# Mutational analysis of a minibinder against an ArsR family regulator

The target was an ArsR family transcriptional regulator from the TACK group, or possibly one domain of it.

Target sequence: MAIKQKSGGEGLEKWASLLKTIGNPTRLAILLILYASGEGSLTFTQLKEIMGLPSDSTLVHHLEILLKAKLIEKIACKEGEIGRVYPKYQISKLGKELLEQTQLAQALQEYMNRHPK

Starting binder sequence: LSFELKLLLLELMIEILEEALNNPKYKPDKEEEKEFMELAEEFRKVRKGAGGGSKDAERRLKEIWRRALIIFIEIIMKMIKAEKKRKKKKA

Predicted structure:
């Protein structure tokens, strides 16, 4: 409420909208997982397994919201030379900026440094 | 990151933490719950002072910001790990 009333106009409202998009634990977890993947990408199945979601429809819903907000990107990847094209997801430049400017990316990096895989 | 954006993010993080800590799949330990309660109380104080643009409110936000990020990441990562273990058990 108060932040929307603060001056700054379009920039503040854009950031507020983006923060509300990640104001869901599942969507934020998706962004953190994709950020931790670095320059890599993950398939739908990989995301579902990492998150332990029992329902495809729940993950589809959240991915669509993140895609619409342009916080993640859907890319087509070919598996093998004769394999089918499978969609993969990666964090977008905007998504990286959101996590970095909020310092969530730094906190995640510190967490990963303490818990190397 | 501006003071106003930090306030917005902290408010959202508290809402996310409340939802996560009430998740029956994730049971916080007593220390995590205590740290969350302390964070929420300190945030209330910062929010009350924010309307004046006070230097004290900015200092208080800076003090709790690092703690909030640490607690937030720890709990989110515990949720992810807990869901992973449940999947493994069923497989």
């Amino acid at each position: 409420m108060a932040i929307k009333q603060k001056s700054g106009g379009e920039g503040l409202e854009k950031w507020a909208s983006l923060l509300k998009t990640i104001g869901n634990p599942t969507r934020l977890a998706i962004l953190l997982i994709l950020y931790a993947s670095g320059e890599g990408s993950l398939t739908f199945t990989q995301l579902k397994e990492i998150m332990g979601l029992p329902s495809d429809s729940t993950l589809v819903h959240h991915l669509e919201i993140l895609l619409k907000a342009k916080l993640i990107e859907k890319i087509a990847c070919k598996e093998g030379e004769i394999g089918r094209v499978y969609p993969k997801y990666q964090i977008s430049k905007l998504g990286k900026e959101l996590l970095e400017q909020t310092q969530l990316a730094q906190a995640l990096q510190e967490y990963m440094n303490r818990h190397p895989k | 990151l501006s003071f106003e954006l930090k306030l917005l993010l902290l408010e959202l993080m508290i809402e996310i933490l409340e939802e996560a800590l009430n998740n029956p799949k994730y049971k916080p330990d007593k220390e995590e719950e205590k740290e969350f309660m302390e964070l929420a109380e300190e945030f209330r104080k910062v929010r009350k002072g924010a309307g004046g643009g006070s230097k004290d409110a900015e200092r208080r936000l800076k003090e709790i910001w690092r703690r909030a990020l640490i607690i937030f990441i720890e709990i989110i990562m515990k949720m992810i790990k807990a869901e992973k273990k449940r999947k493994k058990k069923k497989a």

No experimental measurements were used; all structures and binding effects were computational predictions.

## 1. Tyrosine 26 to methionine and methionine 77 to leucine

The first mutant changed the binder's tyrosine 26 to methionine in a loop and methionine 77 to leucine in helix 3. The starting binder could not be placed reliably on the target, so neither original residue had assignable contacts. The pair was expected to weaken the complex. The mutant's placement was also uncertain, leaving no structural explanation, and the starting design remained the parent sequence.

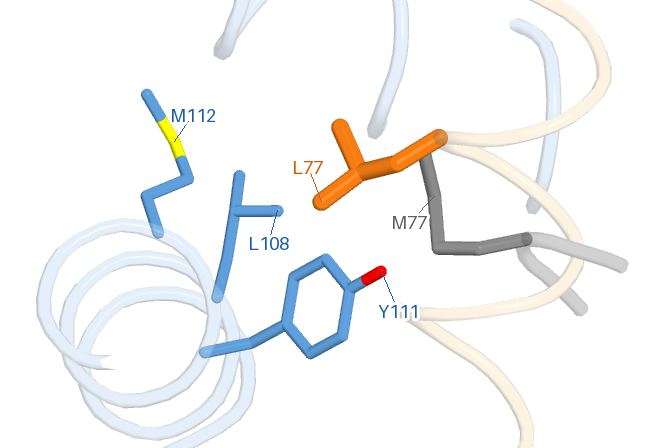
Methionine 77 to leucine near target Leu108, Tyr111 and Met112, with the old side chain gray, the new one orange and target residues blue. The close-ups each come from a single predicted structure, whose polar contacts are dashed; the text follows the consensus of the predictions, so the two can differ.

## 2. Leucine 69 to alanine and lysine 87 to glutamate

Leucine 69 to alanine and lysine 87 to glutamate both altered helix 3, whose contacts were still undefined. With these mutations, the modelled binder appeared to bind far more tightly. It adopted a defined pose, with Ala69 grazing target Leu104 and Ala107, and Glu87 resting on target Pro54. A smaller residue at position 69 may have let the helix approach, although neither mutation was tested alone. Both were carried forward.

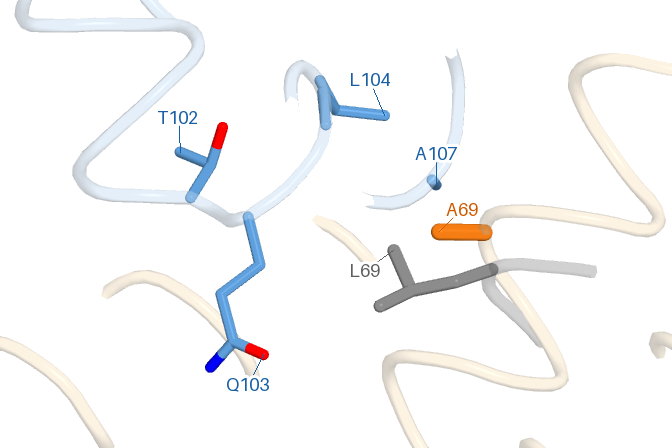
Leucine 69 to alanine beside target Thr102, Gln103, Leu104 and Ala107.

## 3. Leucine 1 to methionine and leucine 9 to phenylalanine

This mutant combined leucine 1 to methionine at the N terminus with leucine 9 to phenylalanine in helix 1. Leu1 had touched target Trp15 and Gln101, and Leu9 target Trp15 and Leu19. In essence, the pair pushed predicted binding sharply downward. Met1 only brushed target Gln101, Phe9 lay against target Leu19 and Thr102, and binder Met13 lost target Leu19 and Ile22. The bulkier ring may have disturbed helix 1 packing, but its effect was not isolated.

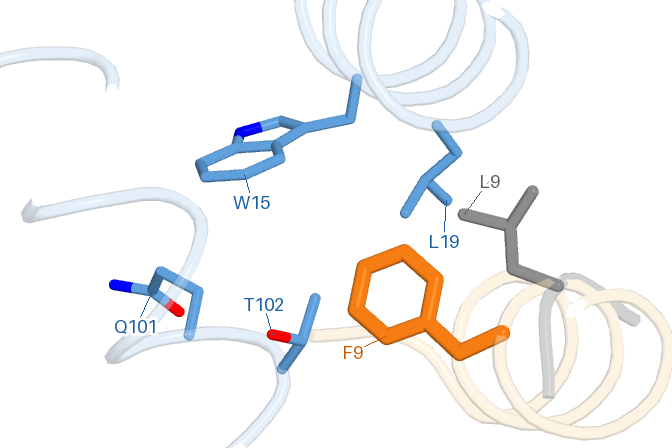
Leucine 9 to phenylalanine near target Trp15, Leu19, Gln101 and Thr102, with the parent overlaid on the mutant's pose.

## 4. Leucine 9 to phenylalanine and isoleucine 80 to phenylalanine

Leucine 9 to phenylalanine was paired with isoleucine 80 to phenylalanine in helix 3. Leu9 had contacted target Trp15 and Leu19, and Ile80 target Met51. There was reason to expect much weaker binding. No dependable pose remained, so the contacts could not show which ring was responsible.

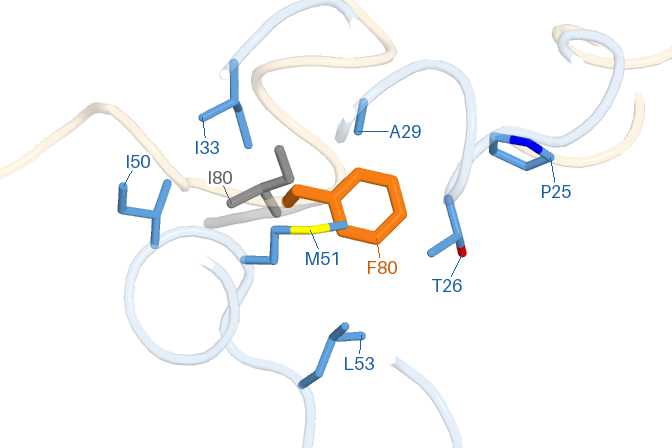
Isoleucine 80 to phenylalanine among target residues including Ile33, Ile50 and Met51.

## 5. Isoleucine 73 to leucine

Isoleucine 73 to leucine altered a helix 3 residue nestled against target Leu32, Ala107, Leu108 and Tyr111. The mutation was expected to weaken the complex greatly. The binder could no longer be positioned with confidence. Because these residues are isomers, this hydrophobic site may have depended on where the side chain branched.

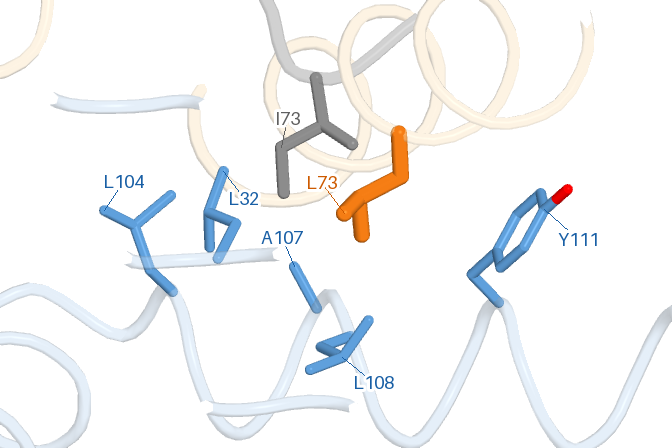
Isoleucine 73 to leucine with target Leu32, Leu104, Ala107, Leu108 and Tyr111.

## 6. Leucine 9 to phenylalanine and leucine 10 to asparagine

Helix 1 received leucine 9 to phenylalanine and leucine 10 to asparagine. Leu9 had rested on target Trp15 and Leu19, and Leu10 on target Thr102. With both mutations, the binder was predicted to bind far less tightly. The pose moved, Phe9 met target Leu19 and Thr102, and Asn10 made no persistent contact. Binder positions 1 and 9 both lost target Trp15, plausibly sacrificing hydrophobic burial.

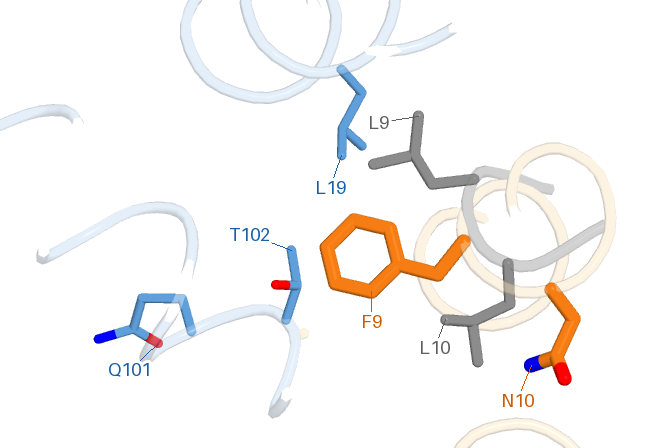
Leucine 9 to phenylalanine and leucine 10 to asparagine near target Leu19, Gln101 and Thr102, with the parent overlaid on the mutant's pose.

## 7. Methionine 13 to histidine and methionine 79 to leucine

Methionine 13 to histidine in helix 1 accompanied methionine 79 to leucine in helix 3. Met13 had touched target Leu19 and Ile22, and Met79 target Pro25. Overall, the pair drove computed binding steeply downward. No reliable arrangement emerged. Polar histidine may have suited its aliphatic neighbors poorly, although either mutation could have been responsible.

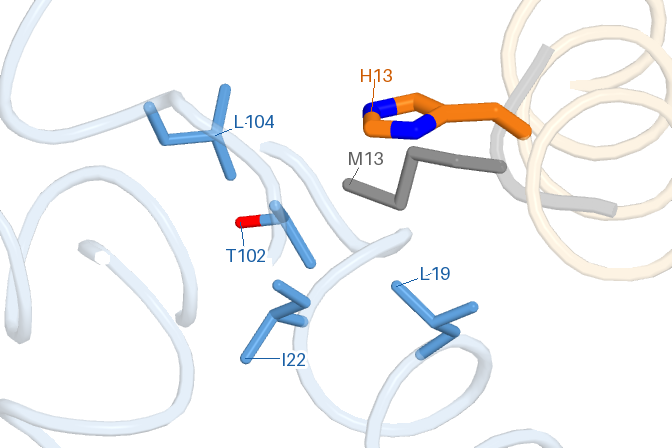
Methionine 13 to histidine beside target Leu19, Ile22, Thr102 and Leu104.

## 8. Tryptophan 65 to phenylalanine

Tryptophan 65 to phenylalanine replaced a helix 3 residue that had lain against target Gln103 and Leu104 and hydrogen-bonded to the backbone of target Thr102. There was reason to expect that this made binding much stronger. Phe65 kept the packing without the hydrogen bond, and the binder shifted. Its Met13 gained target Thr102, its Asn23 reached target Pro25, and its Lys25 hydrogen-bonded to the target Met51 backbone, while other contacts lapsed, including a hydrogen bond from binder Tyr26 to target Asn24. The smaller ring probably allowed a better overall fit. This mutant became the parent sequence.

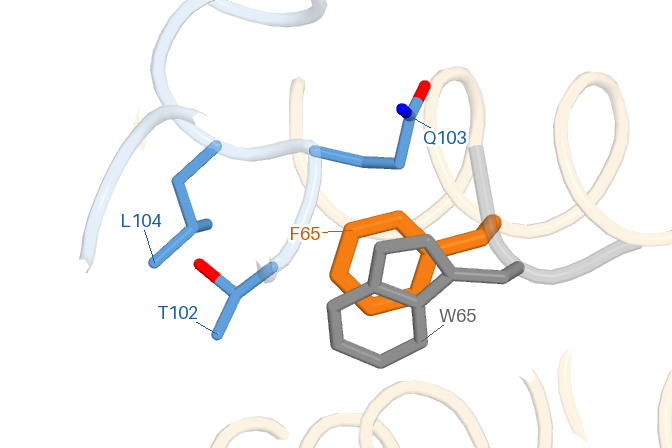
Tryptophan 65 to phenylalanine with target Thr102, Gln103 and Leu104.

## 9. Leucine 9 to phenylalanine and methionine 77 to leucine

Leucine 9 to phenylalanine was combined with methionine 77 to leucine. Leu9 had contacted target Trp15 and Leu19, while Met77 had spanned target Ala36, Leu108 and Tyr111. The combination was expected to weaken the complex substantially. Phe9 retained only target Leu19, and Leu77 only target Tyr111, suggesting poorer packing at both sites.

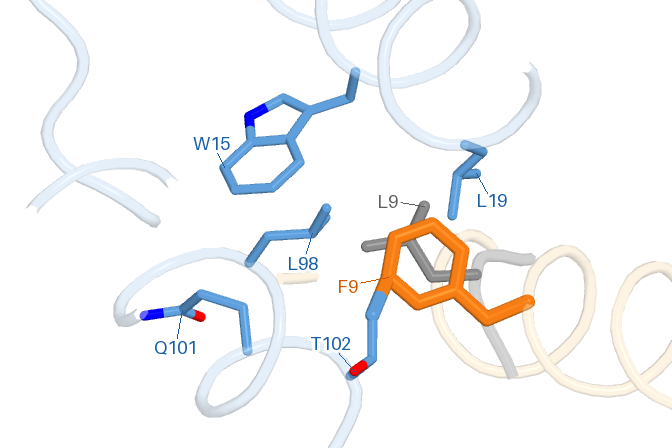
Leucine 9 to phenylalanine near target Trp15, Leu19, Leu98, Gln101 and Thr102.

## 10. Isoleucine 76 to asparagine

Isoleucine 76 to asparagine changed a helix 3 residue seated on target Ala29, Leu32 and Ile33. With this mutation, the modelled binder appeared to bind much less tightly. In a displaced pose, Asn76 touched target Pro25 and Leu28 instead. The original nonpolar patch probably offered an amide too little to repay the loss of water.

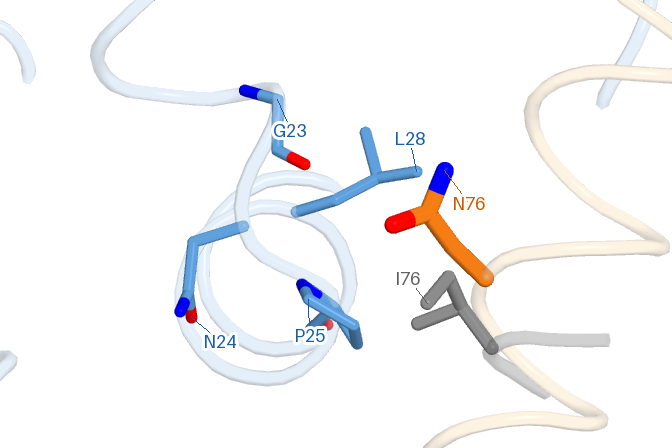
Isoleucine 76 to asparagine near target Gly23, Asn24, Pro25 and Leu28, with the parent overlaid on the mutant's pose.

## 11. Tyrosine 26 to arginine

Tyrosine 26 to arginine replaced a loop residue that had covered target Pro25, Thr26 and Ala29 and hydrogen-bonded to that threonine. In effect, the mutation pushed predicted binding far downward. The binding geometry became uncertain. A flexible, charged chain presumably could not reproduce the ring's flat packing surface.

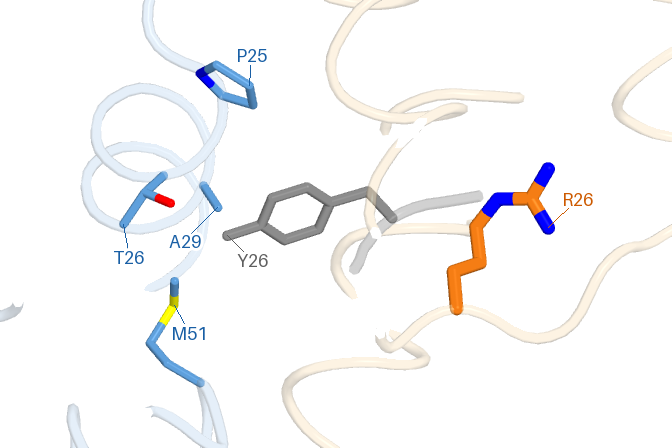
Tyrosine 26 to arginine near target Pro25, Thr26, Ala29 and Met51, with the mutant overlaid on the parent's pose.

## 12. Leucine 8 to threonine and methionine 13 to phenylalanine

This mutant carried leucine 8 to threonine and methionine 13 to phenylalanine in helix 1. Leu8 had scarcely reached target Leu12, whereas Met13 had engaged target Leu19, Thr102 and Leu104. There was reason to expect far weaker binding. Thr8 remained marginal and Phe13 added target Ile22, but the binder moved, losing the hydrogen bonds made by its Lys25 and Tyr26. These loop losses may have outweighed the local gain.

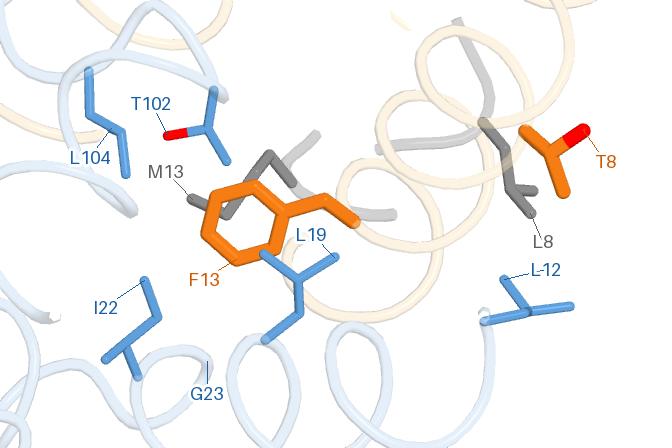
Methionine 13 to phenylalanine and leucine 8 to threonine with target residues including Leu12, Leu19 and Ile22.

## 13. Isoleucine 80 to phenylalanine

Isoleucine 80 to phenylalanine was tested alone, at a position that now touched target Ile33. It was expected to leave the strength of the complex about unchanged. Phe80 kept that contact and added target Ala36 and Ile50, but binder Ile76 lost target Leu32, and binder Arg86 lost its hydrogen bond to the target Glu49 backbone. Gains and losses apparently balanced, and the mutation was not retained. This tolerance pointed toward Phe9 as the liability in mutant 4, although the parent sequence differed.

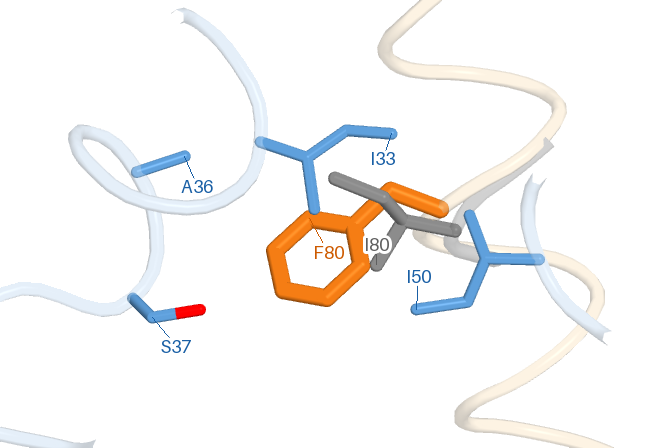
Isoleucine 80 to phenylalanine beside target Ile33, Ala36, Ser37 and Ile50.

## 14. Methionine 13 to phenylalanine

Methionine 13 to phenylalanine alone altered the residue lying against target Leu19, Thr102 and Leu104. With this mutation, the binder was computed to bind far less tightly. Phe13 again added target Ile22, while the shifted binder lost the same loop hydrogen bonds as mutant 12. The rigid ring thus seemed sufficient to unseat distant contacts.

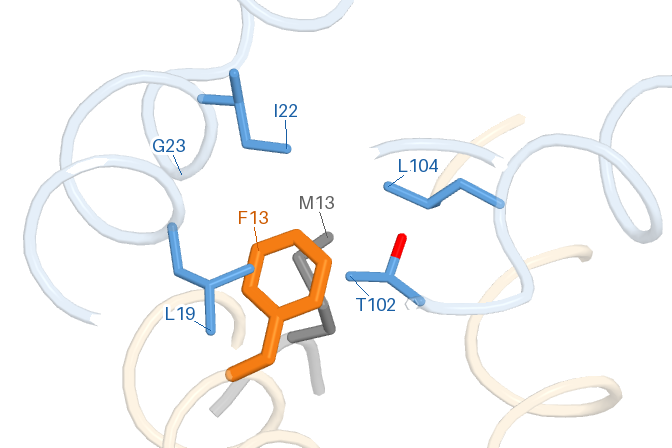
Methionine 13 to phenylalanine with target Leu19, Ile22, Gly23, Thr102 and Leu104.

## 15. Methionine 79 to leucine

Methionine 79 to leucine changed a helix 3 residue now in contact with target Ile50 and Met51. Essentially, it sent predicted binding sharply downward. No trustworthy pose was obtained; the shorter, branched leucine may have lacked methionine's reach and flexibility.

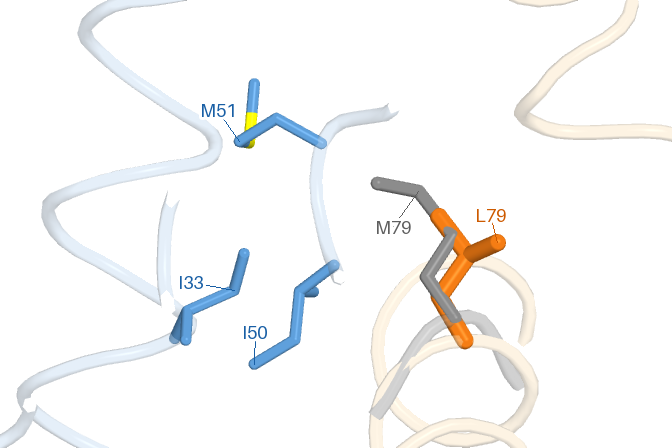
Methionine 79 to leucine near target Ile33, Ile50 and Met51.

## 16. Leucine 8 to threonine

Leucine 8 to threonine alone replaced a side chain that had only skimmed target Leu12. There was reason to expect that it made binding much weaker. Thr8 touched that leucine more fully, but the pose changed, separating binder Asn23 from target Pro25 and breaking binder Lys25's hydrogen bond. The local contacts did not explain the result; threonine's lower helix propensity may have contributed.

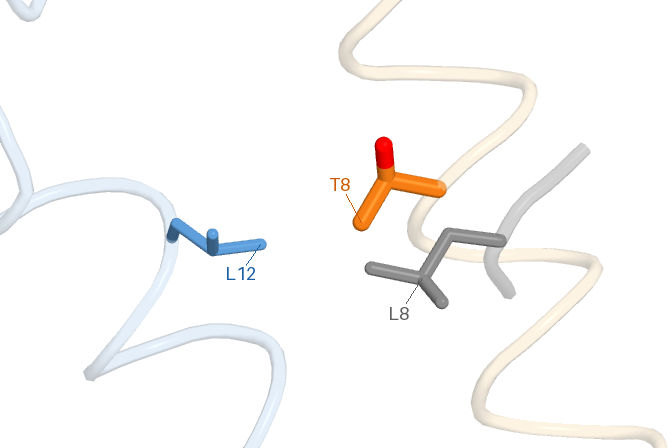
Leucine 8 to threonine beside target Leu12.

## 17. Methionine 77 to leucine

Methionine 77 to leucine was examined singly, where methionine had bridged target Ala36, Leu108 and Tyr111. The mutation was expected to weaken the complex severely. The binder's position became unresolved. As mutant 9 also suggested, leucine was probably unable to span these separate target helices.

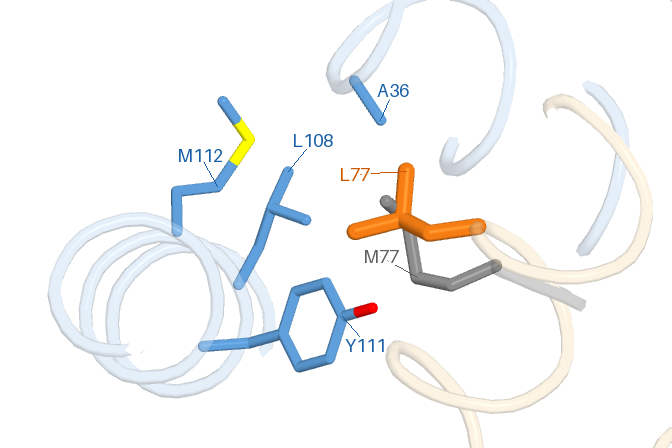
Methionine 77 to leucine with target Ala36, Leu108, Tyr111 and Met112.

## 18. Lysine 25 to tyrosine

Lysine 25 to tyrosine replaced the loop residue hydrogen-bonded to the target Met51 backbone. With tyrosine there, the modelled binder appeared to bind far less tightly. It had no well-defined placement, perhaps because a stiff ring could not present a hydrogen-bond donor as flexible lysine had.

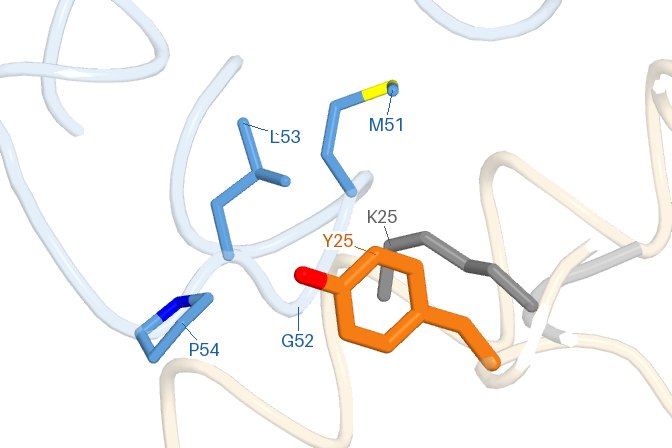
Lysine 25 to tyrosine near target Met51, Gly52, Leu53 and Pro54, with the mutant overlaid on the parent's pose.

## 19. Lysine 6 to glutamine and isoleucine 76 to asparagine

Lysine 6 to glutamine in helix 1 accompanied isoleucine 76 to asparagine. Lys6 had made no lasting target contact, whereas Ile76 had covered target Ala29, Leu32 and Ile33. Together, the mutations pushed computed binding strongly downward. Gln6 stayed unengaged, and Asn76 again moved to target Pro25 and Leu28 in an altered pose. The resemblance to mutant 10 suggested that asparagine was the main cause.

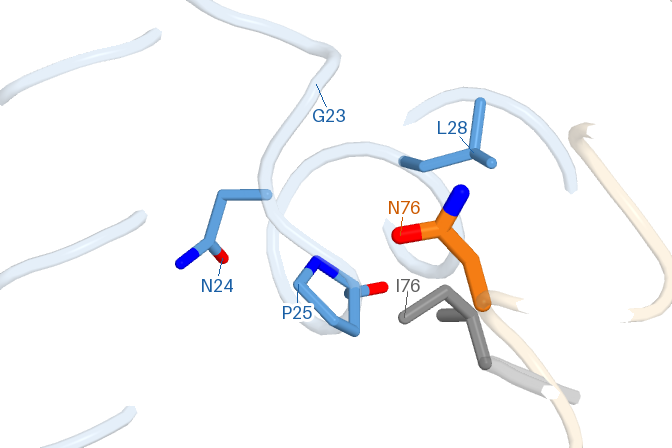
Isoleucine 76 to asparagine beside target Gly23, Asn24, Pro25 and Leu28, with the parent overlaid on the mutant's pose.

## Final design and target preferences

Mutant 8 was the best design, with far stronger predicted binding than the start and a confidently modelled interface. It carried tryptophan 65 to phenylalanine, leucine 69 to alanine and lysine 87 to glutamate.

Final binder sequence: LSFELKLLLLELMIEILEEALNNPKYKPDKEEEKEFMELAEEFRKVRKGAGGGSKDAERRLKEIFRRAAIIFIEIIMKMIKAEKKREKKKA

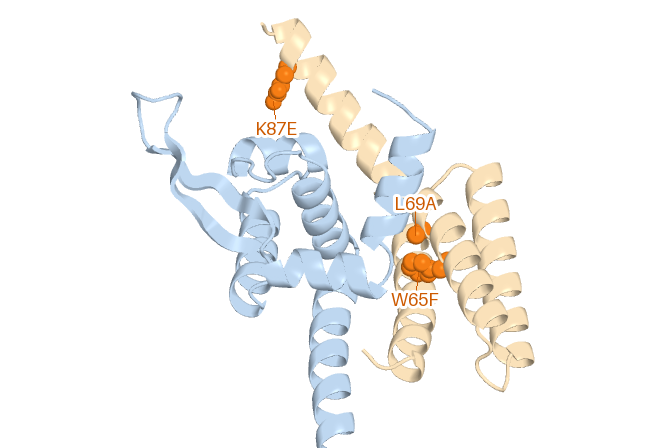
The final complex, with the target pale blue, the binder pale orange and side chains differing from the start as orange spheres.

The predictions favored a closely fitted hydrophobic face on binder helices 1 and 3. In helix 3, they favored isoleucine at 73 and 76, against target Ala107, Leu108 and Tyr111 and target Ala29, Leu32 and Ile33, respectively, and flexible methionine at 77 and 79. Phenylalanine was preferred to tryptophan at 65, while alanine at 69 was supported only jointly with glutamate at 87. In helix 1, binder Leu9 and Met13 covered target Leu19. The binder loop supplied hydrogen bonds through Lys25 and aromatic Tyr26, and binder Arg66, never mutated, formed a salt bridge with target Glu110.

The predictions disfavored leucine at binder positions 73, 77 and 79, asparagine at 76, threonine at 8, tyrosine at 25 and arginine at 26. Phenylalanine was tolerated at 80 but disfavored at 13 and probably at 9, where it was never tested alone. Overall, they favored side chains that kept both helices and the loop seated together over those that merely added local contact.